Shaping an antibody against a Klebsiella penicillin-binding protein

An arginine sits on a strand of our target, just after an exposed isoleucine and a glutamate, so that greasy, negative and positive side chains come in a row. The target is a sequence from a membrane carboxypeptidase (penicillin-binding protein) of Klebsiella pneumoniae, and the binder is an antibody Fv. Every structure and outcome here is computed, not measured.

Target sequence: MVSHHYGTQTVNRGAVLPGMLVKHRESTWTASANKRGRLYLHRGIERTYTTDLLVEVFLNGRGDALNVRKS

Starting antibody: VH: EVQLVESGGGLVQPGGSLRLSCAASGFTLNDYSIHWVRQAPGKGLEWVASIEPDVGLISYADSVKGRFTISADTSKNTAYLQMNSLRAEDTAVYYCARTNYYEYSPGTWLGYIVYWGQGTLVTVSS VL: DIQMTQSPSSLSASVGDRVTITCRASQSIGNYLAWYQQKPGKAPKLLIYSASNLQSGVPSRFSGSRSGTDFTLTISSLQPEDFATYYCQQGYYYSDVWTFGQGTKVEIK

In silico complex, binder last:
Amino acid sequence: MVSHHYGTQTVNRGAVLPGMLVKHRESTWTASANKRGRLYLHRGIERTYTTDLLVEVFLNGRGDALNVRKS
Amino acid sequence: EVQLVESGGGLVQPGGSLRLSCAASGFTLNDYSIHWVRQAPGKGLEWVASIEPDVGLISYADSVKGRFTISADTSKNTAYLQMNSLRAEDTAVYYCARTNYYEYSPGTWLGYIVYWGQGTLVTVSS
Amino acid sequence: DIQMTQSPSSLSASVGDRVTITCRASQSIGNYLAWYQQKPGKAPKLLIYSASNLQSGVPSRFSGSRSGTDFTLTISSLQPEDFATYYCQQGYYYSDVWTFGQGTKVEIK
């Protein structure tokens, strides 16, 4: 769960890396895999995917895409 | 065919350290959530930590935050639990466990723990 | 934090009895609850996922249900192999923590 919110940025789905936090259907999801036109997302026990060309990613305090694997 | 084998348990003094291993076979570790769940003698189950190796997403129970570190080496298909600053209350059988995924709605799955190892005993005692 | 309160902590029953075990969540968790069975010296076994779905290979005498934040595991006719400890487990998607109930031991009367 994101404890800080420094806004979001719209990016191409193909630019999303594993561990990035994605705003999807007004909720926060963690990206797990990006393959065959599907960006896979998870939170807790729930997994889903999106095929949207453009997605919103949460930003850290520097304005870069927040990535829980890198923090 | 799916198997999880824990190892590395033993007797350790308070304040000591121990590293548990969970060797996975019959599946690719990177594709699943891996959990450590412990059970103190005569007590119930307590979730300890989880990792999604593909993304490195990690969660800990409050009781172990700052002391335990979960990790995975996908080249060895093995998960680890590094336990530092051990206390008597950490005495337990430690299980390594893997999820299965169940379709909840089109395009959405839920992950529930299905596969468990045999457990490895950690005893923290003077 | 989501707390799971399981009751009773133990019960005694005879073969053929209907047994009911309850878990109550401290807040709404939807259907994100599983039931596990554990026999002494063994790892837990998944019985019910998503509150009411029977796991493959589990006998149909086991069933799960939900009413609000109350979840129930029912064994319609207790068999000798059902004497075990039962745990509920929540996996609500806004929680970073997976919580088990404290367990219900089902013993021979």

Numbering is sequential along each chain. Antibody residues are marked VH or VL, and the rest belong to the target. At the start, CDR-H3 runs along Ile45 to Tyr49, making backbone hydrogen bonds, while VH Glu52 pairs with that arginine, Arg47. Each mutant is made from the best design so far, the reference, and compared with it.

Is a mutant with alanine in place of VH Thr108 and threonine in place of VL Tyr94 predicted to bind more strongly? No, it appears weaker. The threonine at VH 108 rested against Glu46 and the tyrosine against Met1. Smaller side chains may give up that packing, but the mutant has no reliable pose, and neither replacement can be singled out.

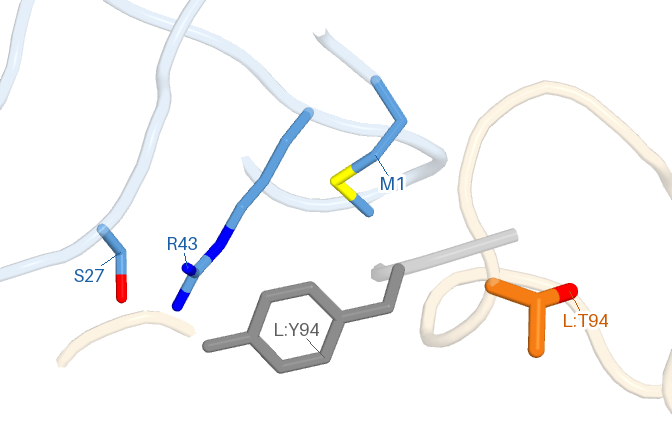
Threonine in place of VL Tyr94, overlaid on the reference pose near Met1, Ser27 and Arg43, with the old side chain gray, the new one orange and target residues blue. The close-ups each come from a single predicted structure, whose polar contacts are dashed; the text counts only contacts that most of the models share.

Does predicted binding drop with arginine in place of VH Glu52? Yes, it drops. This CDR-H2 glutamate formed a salt bridge with Arg47, and the mutant cannot be placed with confidence. The likely cause is that an attraction has become a repulsion between positive charges.

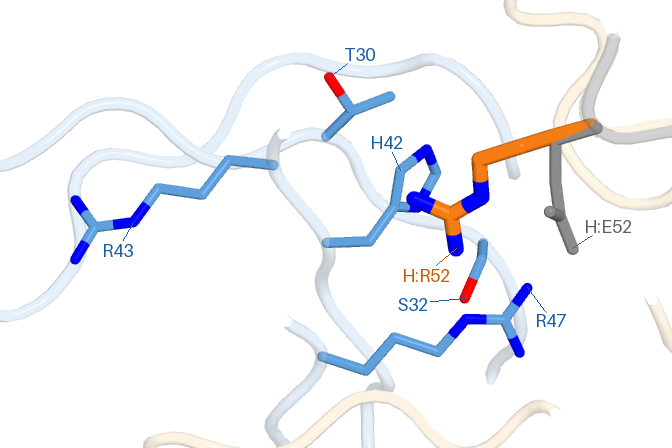
Arginine in place of VH Glu52, overlaid on the reference pose near His42, Arg43 and Arg47.

Are glutamate in place of VL Gly91 and arginine in place of VL Tyr94 beneficial, detrimental or neutral? Neutral, by prediction. In CDR-L3, the glutamate packs against Ile45, which glycine only grazed. The arginine trades Met1 for a hydrogen bond to the Thr28 backbone, but lies near the like-charged Arg43. VH Asp54 gains a salt bridge with Arg36, while VH Gly111 and VL Trp98 lose their hold on Ile45. Gains and losses may cancel.

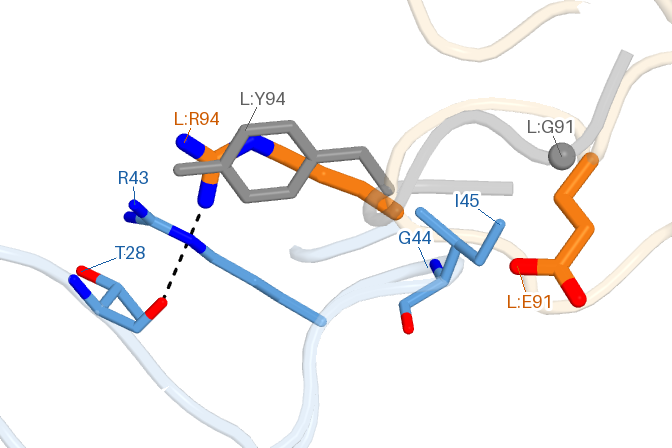
Glutamate in place of VL Gly91 and arginine in place of VL Tyr94, with the reference overlaid on the new pose near Thr28, Arg43, Gly44 and Ile45.

Would glutamine in place of VH Gly111 improve our design? Yes, it is a predicted improvement, and becomes the reference. This CDR-H3 position keeps its backbone hydrogen bond with Ile45. The bridge from VH Asp54 to Arg36 appears here too, while VH Thr108 leaves Glu46. Replacing flexible glycine may steady the loop, though the contacts do not settle the cause.

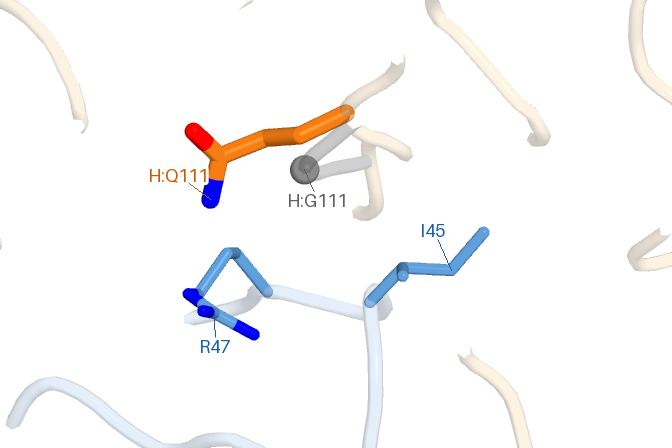
Glutamine in place of VH Gly111, beside Ile45 and Arg47.

Should we expect weaker binding with asparagine in place of VL Tyr94? No, comparable binding is expected, and the reference stays. The tyrosine's packing against Met1 goes, and asparagine finds no lasting partner, so that contact seems to be worth little.

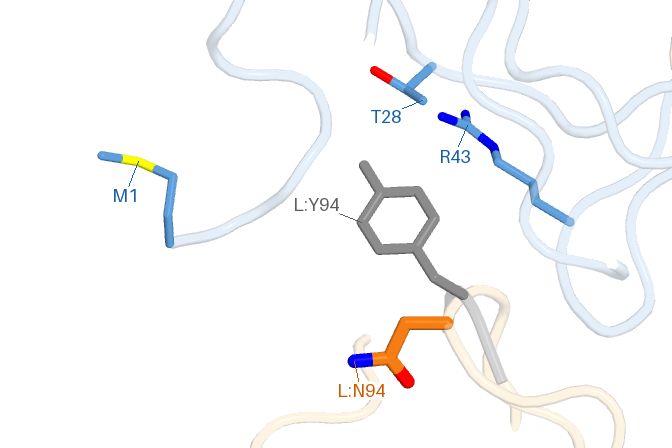
Asparagine in place of VL Tyr94, near Met1, Thr28 and Arg43.

Do glutamine in place of VH Glu52 and valine in place of VH Gly107 strengthen predicted binding? No, it appears far weaker. The glutamate paired with Arg47, and the glycine's backbone bonded to Thr48; the mutant has no dependable pose. Losing the negative charge is a plausible cause, but branched valine could also disturb CDR-H3.

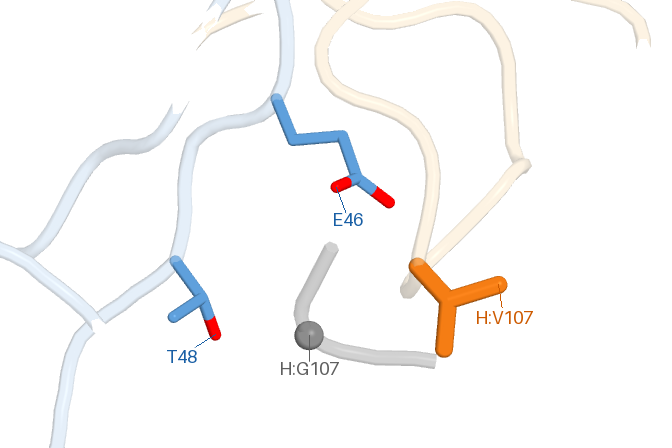
Valine in place of VH Gly107, overlaid on the reference pose near Glu46 and Thr48.

Does computed binding fall with leucine in place of VH Tyr104? No, it climbs, and this mutant becomes the reference. Both side chains only brush Glu46, but nearby VH Thr108 gains a hydrogen bond to Thr48. Perhaps the smaller leucine lets CDR-H3 settle against the strand.

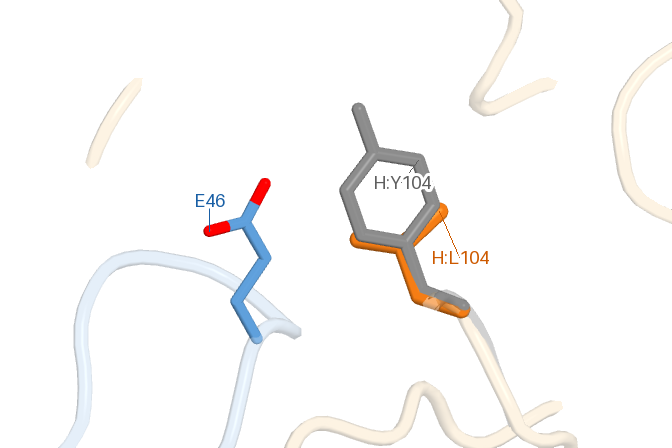
Leucine in place of VH Tyr104, beside Glu46.

Do valine in place of VH Thr99 and isoleucine in place of VL Tyr93 help, hurt or do neither? They are predicted to help, and both carry forward. VH 99 makes no persistent target contact before or after. Neither did the tyrosine, but isoleucine packs against Arg43 and Glu46, whose stems offer nonpolar surface, and forms a backbone hydrogen bond with Gly44. VH Gln111 also now leans on Arg47. The contacts point toward isoleucine, though valine could contribute indirectly.

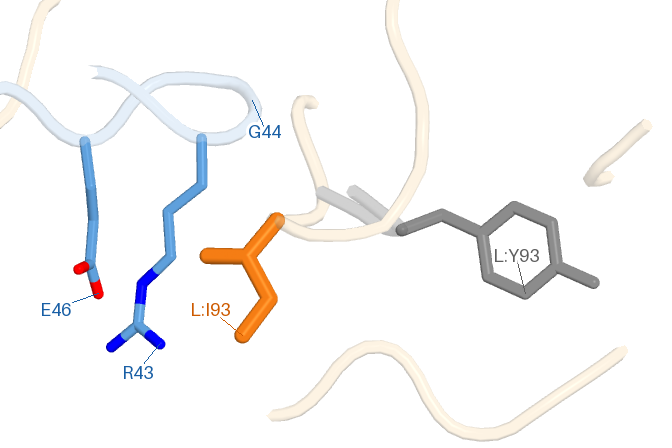
Isoleucine in place of VL Tyr93, with the previous reference overlaid on the new pose near Arg43, Gly44 and Glu46.

Would asparagine in place of VH Gly107 and glutamine in place of VL Trp98 be a step forward? Yes, a predicted improvement, and the pair joins the reference. Asparagine keeps the backbone bond to Thr48 and adds packing and a hydrogen bond with Tyr49, a natural partner for an amide. Glutamine only skims Ile45, where tryptophan packed. Glu46 regains packing from VH Thr108 and loses it from VL Tyr32 and VL Ile93. The Tyr49 contacts may explain the gain, but the replacements are not tested apart.

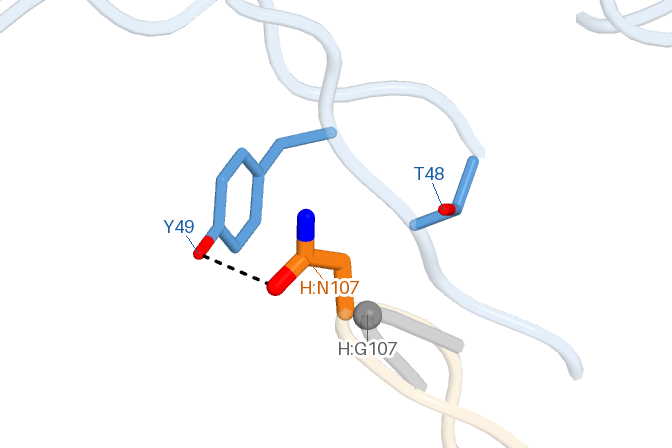
Asparagine in place of VH Gly107, beside Thr48 and Tyr49.

Would we anticipate poorer binding with isoleucine in place of VL Gly91? Yes, weaker binding is predicted. Isoleucine presses on Gly44 and Ile45, which glycine hardly reached, and Glu46 packing shifts from VH Thr108 to VL Tyr32. Since glutamate was tolerated here in an earlier double mutant, the trouble may be isoleucine's branched shape more than size alone.

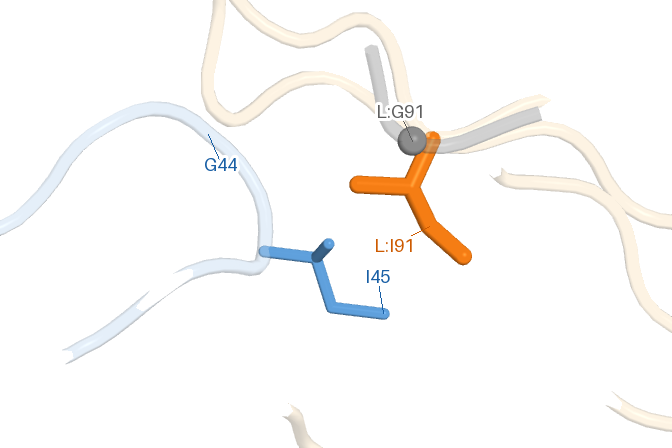
Isoleucine in place of VL Gly91, beside Gly44 and Ile45.

Is glutamate in place of VL Val97 predicted to tighten binding? No, it appears comparable. Neither residue holds a contact with the target, so the new charge presumably has nothing to pair with.

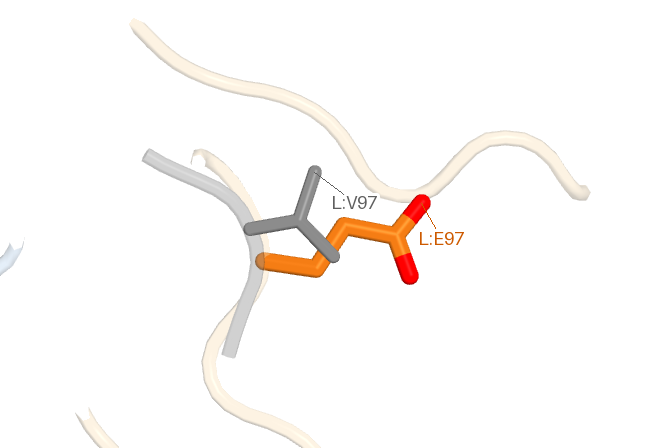
Glutamate in place of VL Val97, with no target residue close enough to draw.

Does modelled binding drop with isoleucine in place of VH Gly56 and phenylalanine in place of VL Tyr32? Yes, steeply, and the pose changes. The CDR-L1 tyrosine packed on Ile45 and hydrogen-bonded to Glu46; phenylalanine, lacking the hydroxyl, keeps neither contact. VH 56 goes from grazing Arg69 to grazing Arg47. The lost hydroxyl is a reasonable suspect, but isoleucine might also strain CDR-H2.

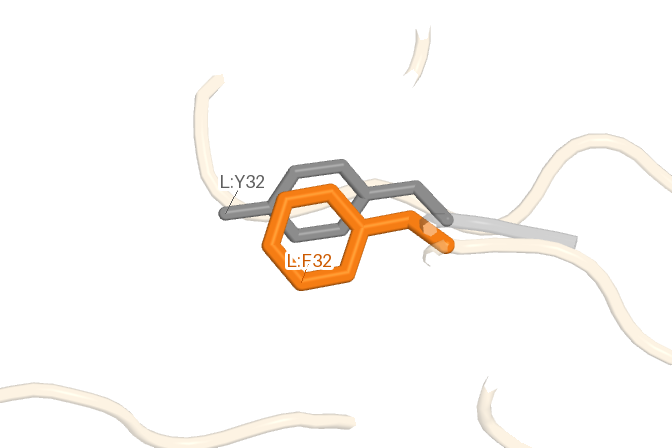
Phenylalanine in place of VL Tyr32, with the reference overlaid on the new pose and no target residue close enough to draw.

Is histidine in place of VH Gly56 beneficial, detrimental or neutral? It is predicted to be neutral. Histidine adds only a glancing touch on Lys35 to the one on Arg69. The position evidently accepts some bulk, although that does not clear isoleucine.

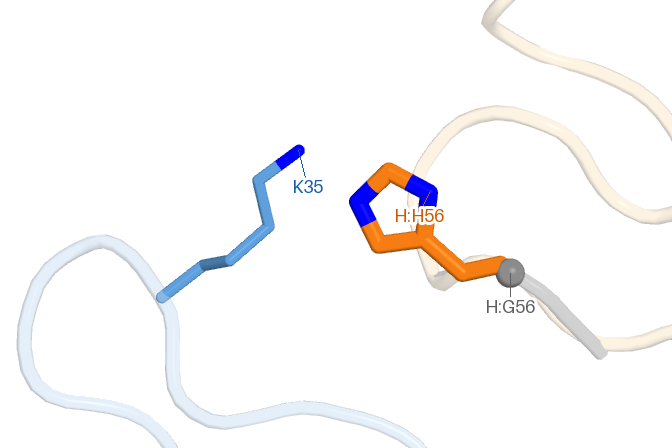
Histidine in place of VH Gly56, near Lys35.

Would alanine in place of VH Val55 and tyrosine in place of VH Ser105 improve on the reference? No, they bring a large predicted setback. Valine nestled against Ser32, Ala33 and Tyr40, whereas alanine just brushes Ser32 and Arg69. Neighboring VH Asp54 loses its bonds to Lys35 and Arg36. The tyrosine skims Arg25, where serine had no stable contact. Despite some new packing elsewhere, CDR-H2 seems to lose an anchor, though tyrosine may share the blame.

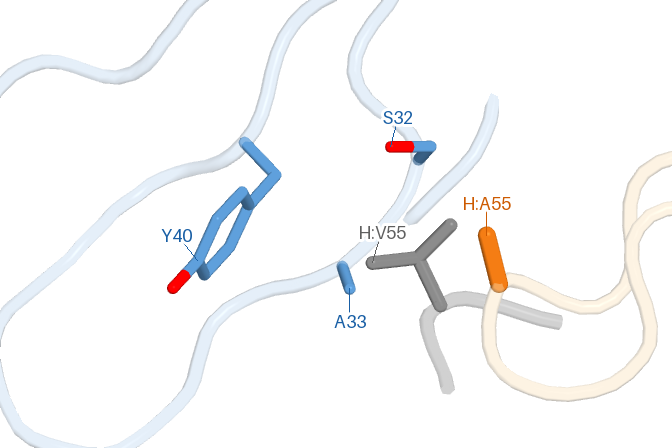
Alanine in place of VH Val55, near Ser32, Ala33 and Tyr40.

Should we expect weaker binding with threonine in place of VL Tyr92 and glutamine in place of VL Ile93? Yes, far weaker binding is expected, in a different pose. Isoleucine's contacts with Arg43 and Gly44 give way to a backbone hydrogen bond with Arg38, and VL 92 drifts from the edge of Gly44 to that of Arg38. Either replacement could have unseated CDR-L3.

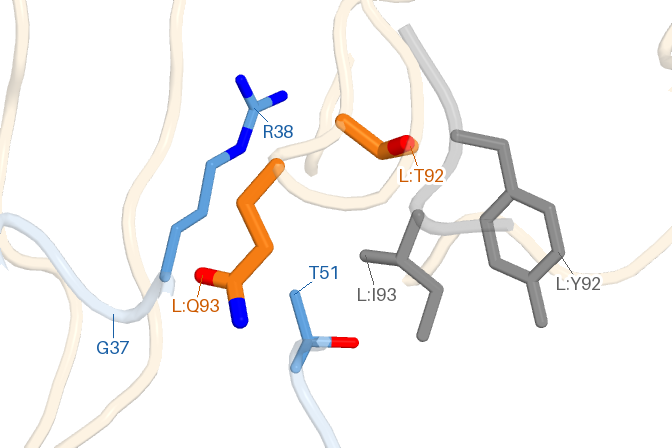
Threonine in place of VL Tyr92 and glutamine in place of VL Ile93, with the reference overlaid on the new pose near Gly37, Arg38 and Thr51.

Is leucine in place of VL Ile93 predicted to bind more strongly? No, it appears comparable, so isoleucine stays. Leucine preserves the Arg43 packing and Gly44 backbone bond and also reaches Glu46. Either aliphatic shape seems to serve.

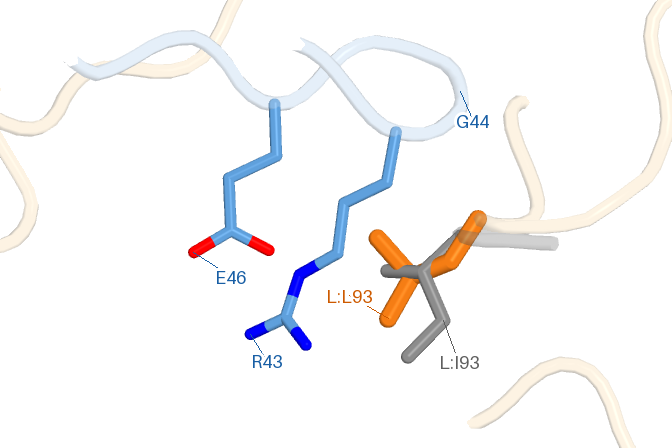
Leucine in place of VL Ile93, beside Arg43, Gly44 and Glu46.

The best design overall carries VH Val99, Leu104, Asn107 and Gln111 with VL Ile93 and Gln98. It is predicted to bind far better than the start, with a confidently modelled interface.

Final antibody: VH: EVQLVESGGGLVQPGGSLRLSCAASGFTLNDYSIHWVRQAPGKGLEWVASIEPDVGLISYADSVKGRFTISADTSKNTAYLQMNSLRAEDTAVYYCARVNYYELSPNTWLQYIVYWGQGTLVTVSS VL: DIQMTQSPSSLSASVGDRVTITCRASQSIGNYLAWYQQKPGKAPKLLIYSASNLQSGVPSRFSGSRSGTDFTLTISSLQPEDFATYYCQQGYIYSDVQTFGQGTKVEIK

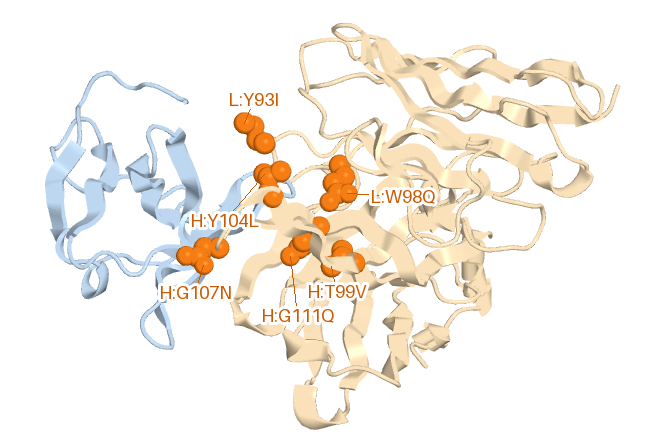
The whole final complex, with the target pale blue, the antibody pale orange and side chains that differ from the start as orange spheres.

So what does this target want? The predictions favor a CDR-H3 laid along Ile45 to Tyr49, with backbone bonds from VH Asn107, Trp109 and Gln111. Nonpolar packing comes from VH Trp109 over Arg47 to Tyr49 and from VH Leu110 and Tyr112 on Ile45, although those three were never varied. Leucine is preferred to tyrosine at VH 104, and glutamine to glycine at VH 111.

Around that core, the predictions favor acids at VH 52 and 54, facing Arg47 and the Lys35 and Arg36 pair, and an aliphatic side chain at VL 93 against Arg43. With less certainty, since the evidence comes from paired replacements, they favor an amide at VH 107 for Tyr49, valine at VH 55 against Tyr40, and tyrosine at VL 32 for Glu46. VH 56, VL 94 and VL 97 allow some freedom. The things to avoid are a positive charge at VH 52, isoleucine at VL 91, and assuming that more contact always means better predicted binding.